# Side-chain replacements in a nanobody against glutaconyl-CoA decarboxylase subunit gamma

The starting design is a 122-residue nanobody that sits across strands and neighbouring loops of its target, the bacterial glutaconyl-CoA decarboxylase subunit gamma. All structures and binding effects here are computed predictions, not measurements.

Target sequence: MSVNVVAPMPGTITEILVNVGDQVQEDDEVLVLEAMKMENPICAPSAGKVKEIKVGAKDKVDTNQVLVVIE

Starting nanobody: EVQLVESGGGVVQPGRSLRLSCAASGFSVRRYLMHWVRQAPGKGLEWIGNIAKRGRTRYNPSLKSLVTISRDDSTNTLYLQMNSLRAEDTAIYYCARLAFNYAGRGGPSVSWGKGTLVTVSS

Modelled complex:
């Protein structure tokens, strides 16, 4: 079952910390979202393999936008 | 129930160091992304840095060489060490807990402390 990693608030992606195909564990950092001038690492909600990264560095994102798909 | 209380502020001379504390209750600091921010008089919030669940720290590039964030799980306390303080470091310093939505676990939340004032003055 795939799981979406979503943006918790609007912001700008500053760093992608994983690649497609990487195995991650719950709470591993997958990317960094800048919001309110703070850098916020966004973590994997569950273990799995990174299937798709839908955003890149410097992309602006909105609340609930899917950033990474983990399966 | 969630509370954050900053302490350790005060008047310090330029060039000195200061360690601020953020005592947390109602949650464990180890389990959340914790930030330090500051607000100088008449200015907006400036992000200082954070410490993530796994202990990785990140810092504002302009402050990176001057600050260190740490935590002590046994006392449930977050720390900010500041070195080589200058007059422009005068500000109210806040700690903040950020709780993110992990795919369907509810919406995001931010909890703030009341702040502690640091004045750098001769």

Numbering is sequential along each chain, with no antibody scheme. Binder Leu33, His35, Val37, Trp47 and Asn50 cover the target strand from Met38 to Pro41. In CDR2, Lys53, Arg54, Arg56 and Arg58 form salt bridges with the target's acidic Asp27–Glu29 loop. CDR3 lies over a largely nonpolar surface that includes target Pro8, Met9, Met36 and Ile42.

Each variant is built on, and compared with, the best design so far, called the working design.

## 1. p.Arg58Gly

This variant is predicted to bind more loosely than the start. Binder Arg58 pairs with target Glu29 and rests against Pro41, and glycine can do neither. That is a plausible cause, though the variant cannot be placed reliably on the target.

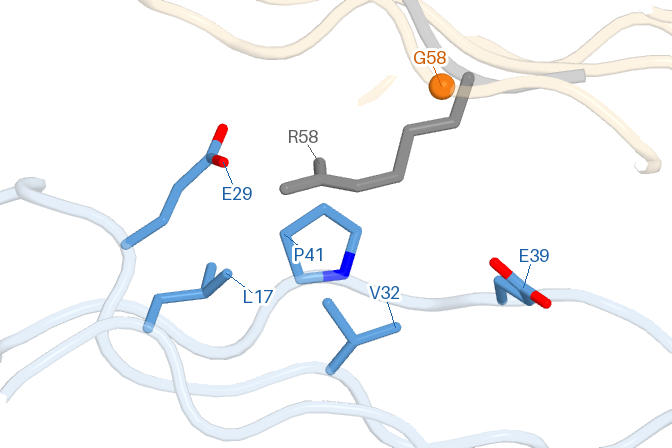
The p.Arg58Gly site, with the old side chain gray, the new residue orange, and target residues including Glu29 and Pro41 blue. Here and below, any dashes link polar atoms that lie close in one sampled model; the text counts only contacts that most of the models share.

## 2. p.Leu33Met and p.Ala52Tyr

If tested, this pair is expected to come out behind the start. Binder Leu33 sits against target Asn40 and Pro41, while binder Ala52 grazes Glu29 and Pro41. Tyrosine may crowd that spot, but there is no dependable pose, and either replacement could be responsible.

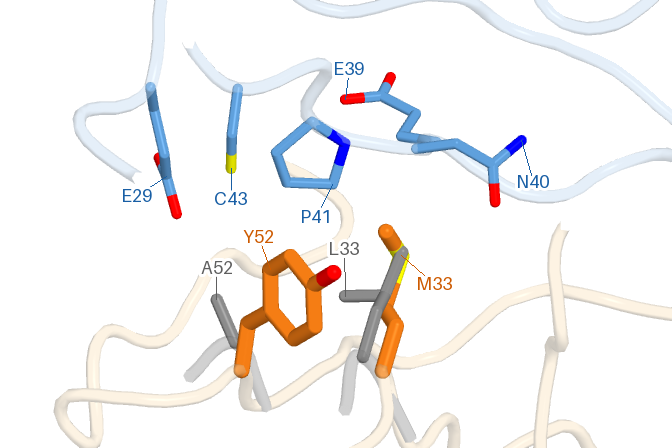
Replacements p.Leu33Met and p.Ala52Tyr near target Glu29, Asn40 and Pro41.

## 3. p.Pro108Tyr

This replacement is predicted to improve binding greatly, and it enters the working design. Both side chains meet target Met9, but the surrounding loop changes. Binder Tyr102 and Gly104 gain backbone-to-backbone hydrogen bonds with target Val6 and Asn4, and the backbone of binder Gly106 bonds to target Asn64. Tyr102 also leaves target Pro45. Removing proline's constraint may let CDR3 settle along the target strand.

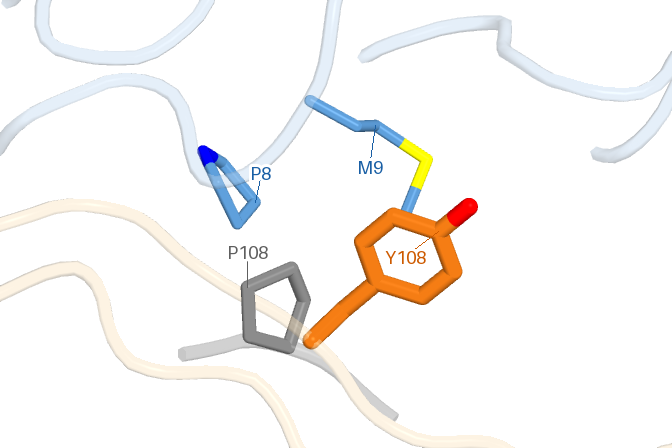
Replacement p.Pro108Tyr beside target Pro8 and Met9.

## 4. p.Arg54Ile and p.Arg105Ile

The predicted effect is neutral, so neither is kept. Binder position 54 trades a salt bridge with target Asp28 and a hydrogen bond to the Glu26 backbone for packing against Glu29, which may compensate. Binder position 105 stays peripheral.

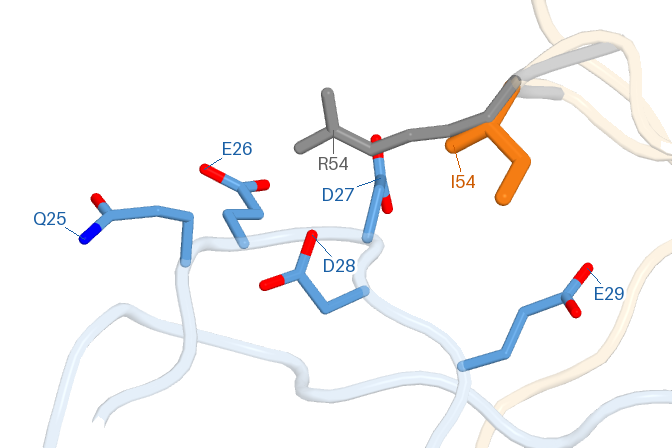
Replacement p.Arg54Ile facing target Glu26, Asp28 and Glu29.

## 5. p.Arg54Gln and p.Arg56Gln

With these replacements, binding is expected to weaken. Binder Gln54 hydrogen-bonds to target Asp28 and the Asp27 backbone, but the salt bridge is gone. Binder position 56 only skims target Glu29 either way. Since isoleucine is tolerated at 54, the cost may come from removing both charges beside an acidic loop.

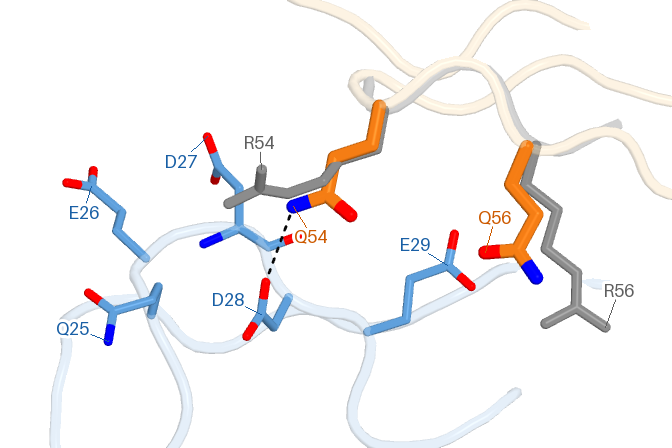
Replacements p.Arg54Gln and p.Arg56Gln along target Gln25 to Glu29.

## 6. p.Leu98Asp and p.Gly106His

This variant is predicted to bind far more loosely, and its placement is uncertain. Binder Leu98 lies near target Met36 and Asn40, where aspartate could bury an unpaired charge. Histidine could disturb the backbone bond from binder Gly106 to target Asn64. The two effects cannot be separated.

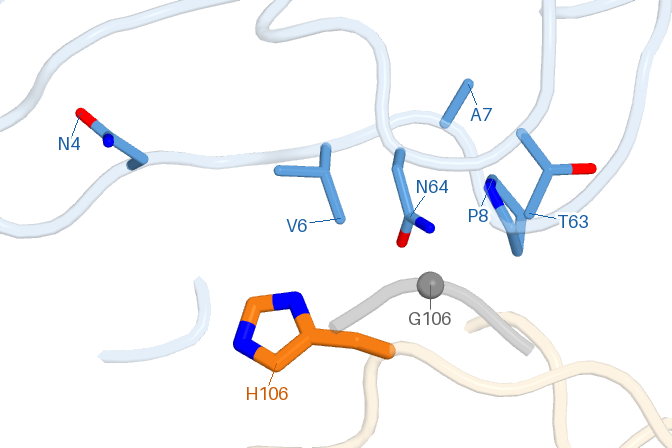
Replacement p.Gly106His, overlaid on the earlier design's pose, near target Val6, Pro8 and Asn64.

## 7. p.Phe100Ile

In a test, this is expected to finish level with the working design, which keeps phenylalanine. Binder Phe100 reaches target Pro8, Met9, Asn40 and Ile42, whereas isoleucine retains only Pro8. Binder Tyr102 also loses its bond to the target Cys43 backbone. New packing between binder Tyr108 and target Met36 may offset these losses.

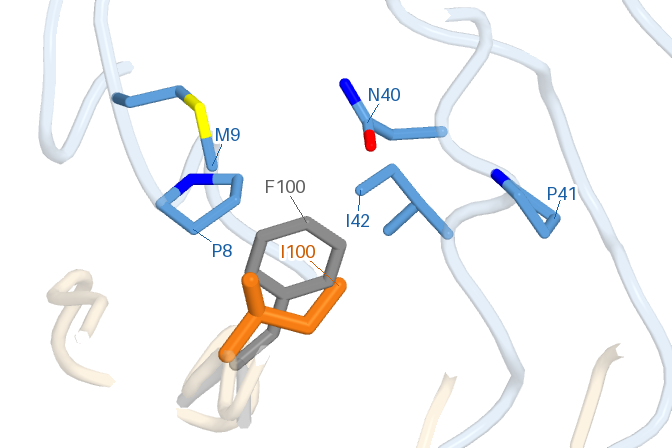
Replacement p.Phe100Ile among target Pro8, Met9, Asn40 and Ile42.

## 8. p.Ala52Leu and p.Tyr102Ser

Together these are predicted to impair binding. Binder Ser102 keeps the backbone pairing with target Val6 but loses tyrosine's contacts with Val5, Pro8, Ile42 and Cys43. Binder Leu52 adds packing against target Glu29 and Pro41, and nearby contacts shift. Losing the ring is a reasonable explanation, though leucine may contribute.

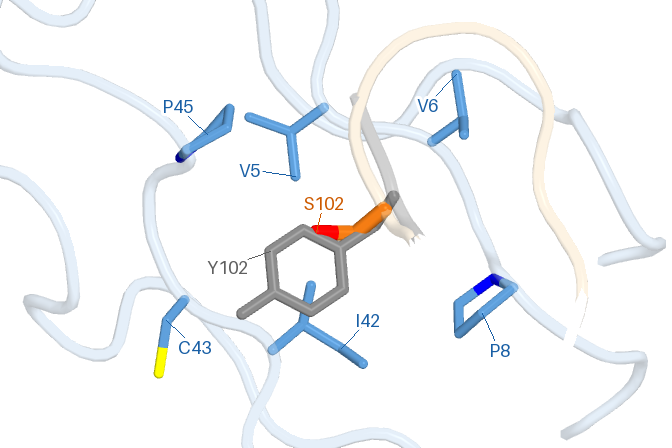
Replacement p.Tyr102Ser beside target Val5, Val6, Ile42 and Cys43.

## 9. p.Arg105Thr

The computed effect on binding is neutral, and arginine stays. Either binder residue only brushes target Val6 and Asn64, so there seems little to gain or lose.

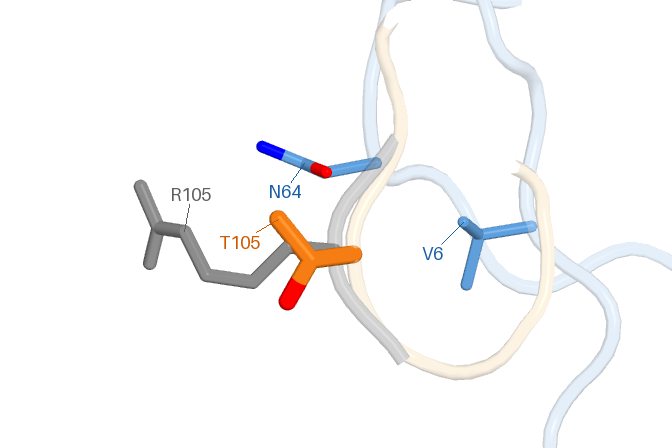
Replacement p.Arg105Thr near target Val6 and Asn64.

## 10. p.Ala52Gly and p.Val110Ile

With this pair, binding is expected to strengthen, and both are carried forward. Binder Ile110 reaches target Met36, where the shorter valine has no steady contact in the preceding design. Binder Gly52 gives up a faint touch on target Pro41. Added nonpolar contact or extra room in CDR2 could explain the gain.

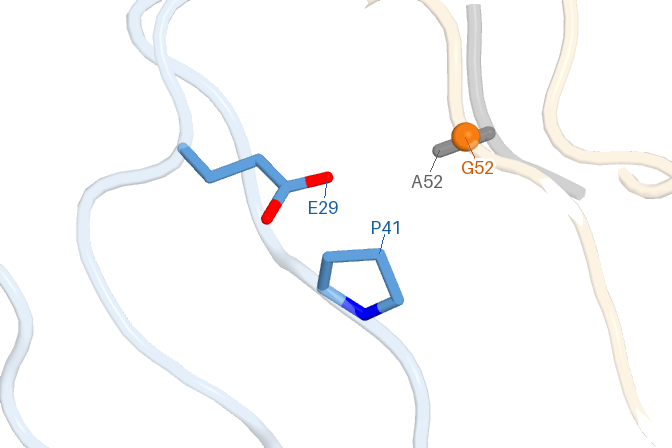
Replacement p.Ala52Gly near target Glu29 and Pro41.

## 11. p.Arg54Lys and p.Phe100Met

This variant is predicted to bind much more tightly and becomes the working design. Binder Lys54 preserves arginine's polar contacts and adds packing against target Asp27. Binder Met100 keeps target Pro8, Asn40 and Ile42 and picks up Met9, perhaps because a flexible chain fits this surface well. Binder Leu98 now meets target Met9 and Asn40, and binder Arg56 meets Glu29. Neither replacement can be credited alone.

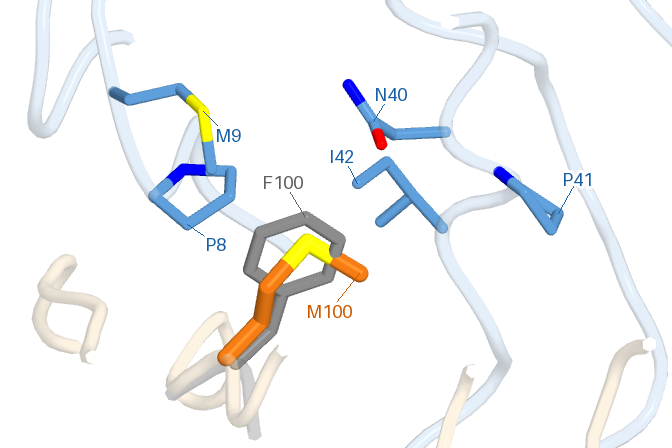
Replacement p.Phe100Met among target Pro8, Met9, Asn40 and Ile42.

## 12. p.Val29Ile and p.Lys54Arg

If tested, these are expected to come out even with the working design, so neither is adopted. Binder position 29 makes no lasting target contact. Binder Arg54 loses the packing against target Asp27 but holds Glu26 and Asp28, suggesting that either basic residue serves.

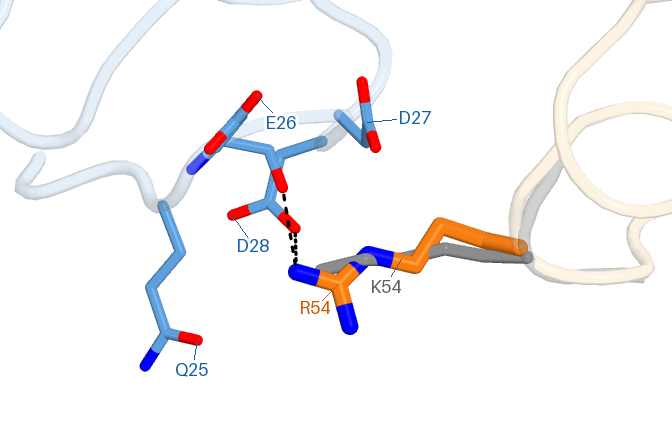
Replacement p.Lys54Arg beside target Glu26, Asp27 and Asp28.

## 13. p.Asn101Ser

This is predicted to make no difference to binding and is not kept. Both asparagine and serine make only glancing contact with target Pro8.

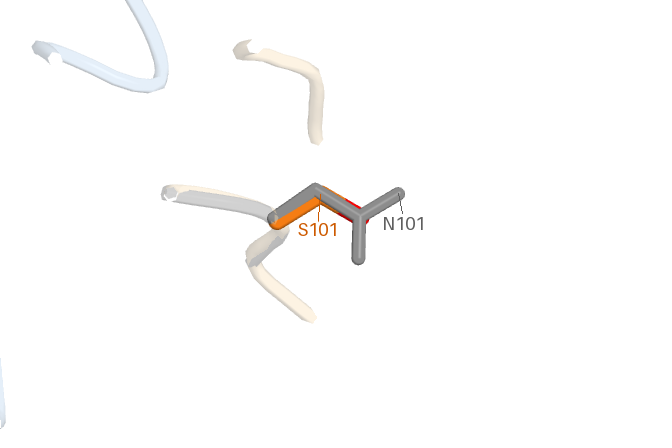
Replacement p.Asn101Ser, with no target residue close enough to draw.

## 14. p.Asn50Ile and p.Asn101Ser

The predicted effect is unfavorable. Binder Ile50 cannot make asparagine's hydrogen bond to the target Glu39 backbone. It leans on target Pro41 instead, while binder Arg58 loses its contact there. Because p.Asn101Ser alone is neutral, p.Asn50Ile is the likely cause.

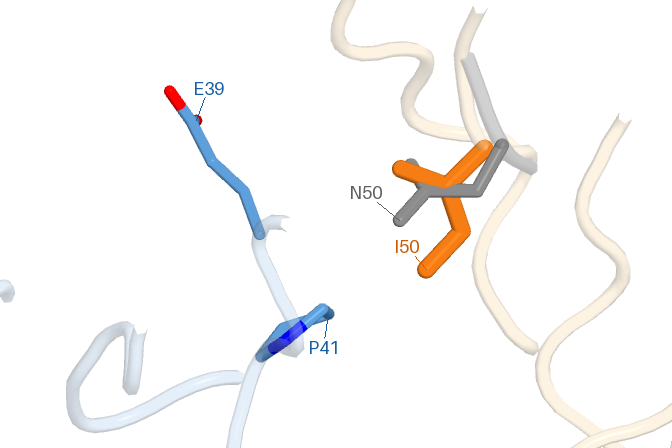
Replacement p.Asn50Ile beside target Glu39 and Pro41.

## 15. p.Ala103Gln and p.Gly107Val

With both applied, modelled binding holds steady, and the working design stands. Binder Gln103 adds target Val3 to its Pro45 contact, and binder Tyr102 bonds to the target Cys43 backbone. However, binder positions 104 and 107 lose backbone bonds with target Asn4 and Pro8, and binder Met100 leaves Asn40. Gains and losses appear to cancel.

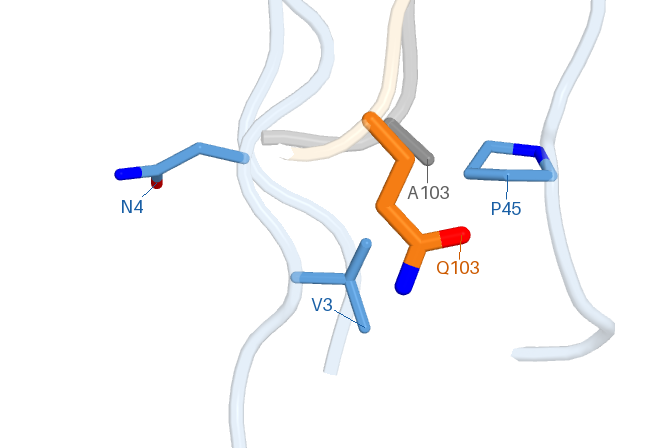
Replacement p.Ala103Gln near target Val3, Asn4 and Pro45.

## 16. p.Met100Gly and p.Arg105Tyr

Looser binding is predicted for this variant. Binder Gly100 hardly reaches target Pro8 and abandons Met9, Asn40 and Ile42, although binder Tyr102 and Tyr108 gain contact with Pro8. Binder position 105 remains marginal, so the missing methionine is the likelier cause.

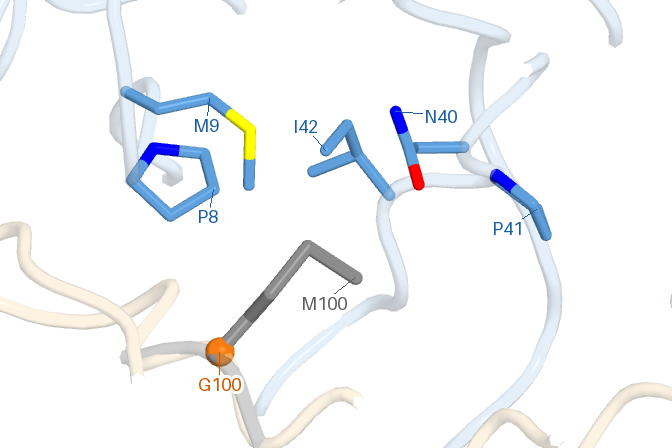
Replacement p.Met100Gly opposite target Pro8, Met9, Asn40 and Ile42.

## 17. p.Met100Phe and p.Tyr108Pro

If tested together, these are expected to fall far behind the working design. Binder Phe100 touches the same target residues as methionine, while binder Pro108 keeps Met9 but loses Met36. Binder Leu98, Tyr102 and Ala103 lose target Met9, Val5 and Pro45, respectively. This loop-wide change fits the proline constraint suggested by variant 3, though phenylalanine may share the cost.

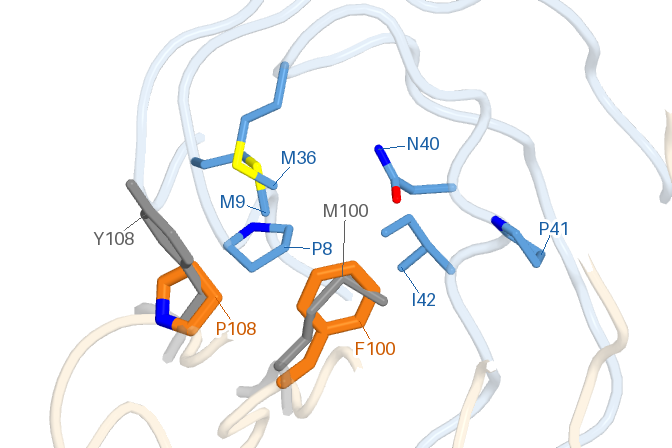
Replacements p.Met100Phe and p.Tyr108Pro around target Pro8, Met9, Met36 and Ile42.

## 18. p.Lys54Arg and p.Leu98Met

The expected effect is neutral, and neither is retained. Binder Arg54 again keeps the polar contacts without the packing against target Asp27. Binder Met98 loses target Asn40 but stays against Met9, so another nonpolar chain seems acceptable here.

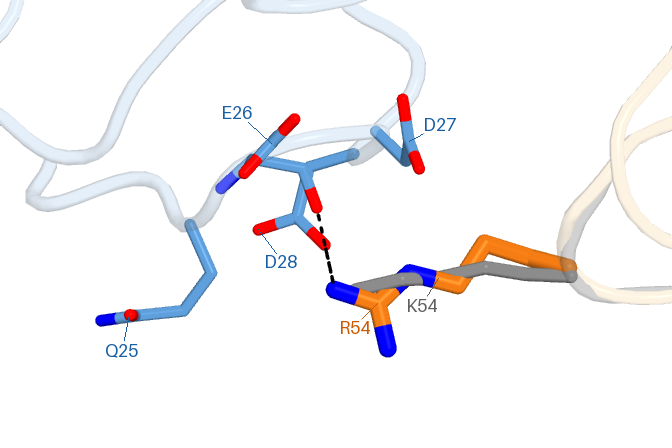
Replacement p.Lys54Arg along target Gln25 to Asp28.

## 19. p.Met100Val

This replacement is predicted to weaken binding. Binder Val100 keeps target Pro8 but loses Met9, Asn40 and Ile42. Its short, branched side chain apparently cannot span the patch. Isoleucine has similarly limited contact in variant 7, but there it is compared with phenylalanine and accompanied by a gain elsewhere.

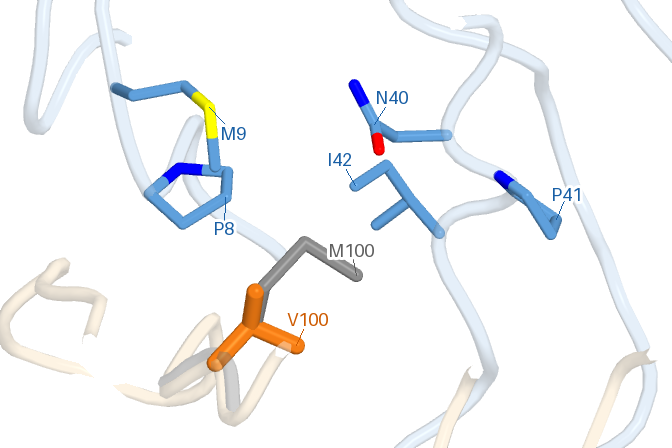
Replacement p.Met100Val facing target Pro8, Met9, Asn40 and Ile42.

## The best design and what the target wants

Variant 11 is the best overall and is predicted to bind far better than the start. It carries p.Ala52Gly, p.Arg54Lys, p.Phe100Met, p.Pro108Tyr and p.Val110Ile.

Final sequence: EVQLVESGGGVVQPGRSLRLSCAASGFSVRRYLMHWVRQAPGKGLEWIGNIGKKGRTRYNPSLKSLVTISRDDSTNTLYLQMNSLRAEDTAIYYCARLAMNYAGRGGYSISWGKGTLVTVSS

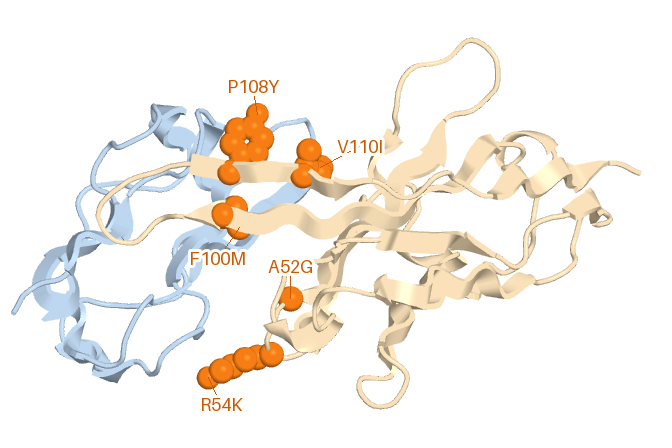
The final complex, with the target pale blue, the binder pale orange, and side chains that differ from the start as orange spheres.

The predictions favor a CDR3 that combines nonpolar packing with backbone hydrogen bonds. Binder Met100 spans target Pro8, Met9, Asn40 and Ile42, with leucine or methionine nearby at 98. Binder Tyr102 covers target Val5, Ile42 and Cys43, and binder Tyr108 covers Met9 and Met36. The binder backbone at 102, 104, 106 and 107 supplies the hydrogen bonds.

In CDR2, they favor positive charge toward the target's acidic loop, through Lys53, lysine or arginine at 54, Arg56 and Arg58. Binder Asn50 provides a hydrogen bond to the central target strand, which binder Leu33, His35 and Trp47 also cover. Binder Gly52 and Ile110 are favored as a pair, although neither holds a steady contact in the final model. Binder positions 101 and 105 appear tolerant.

The predictions argue against proline at binder position 108, valine or glycine at 100, glycine at 58 and isoleucine at 50, and against neutralizing 54 and 56 together. On weaker evidence, from paired replacements only, they also discourage bulk at 52 or 106, an acid at 98 and loss of the ring at 102.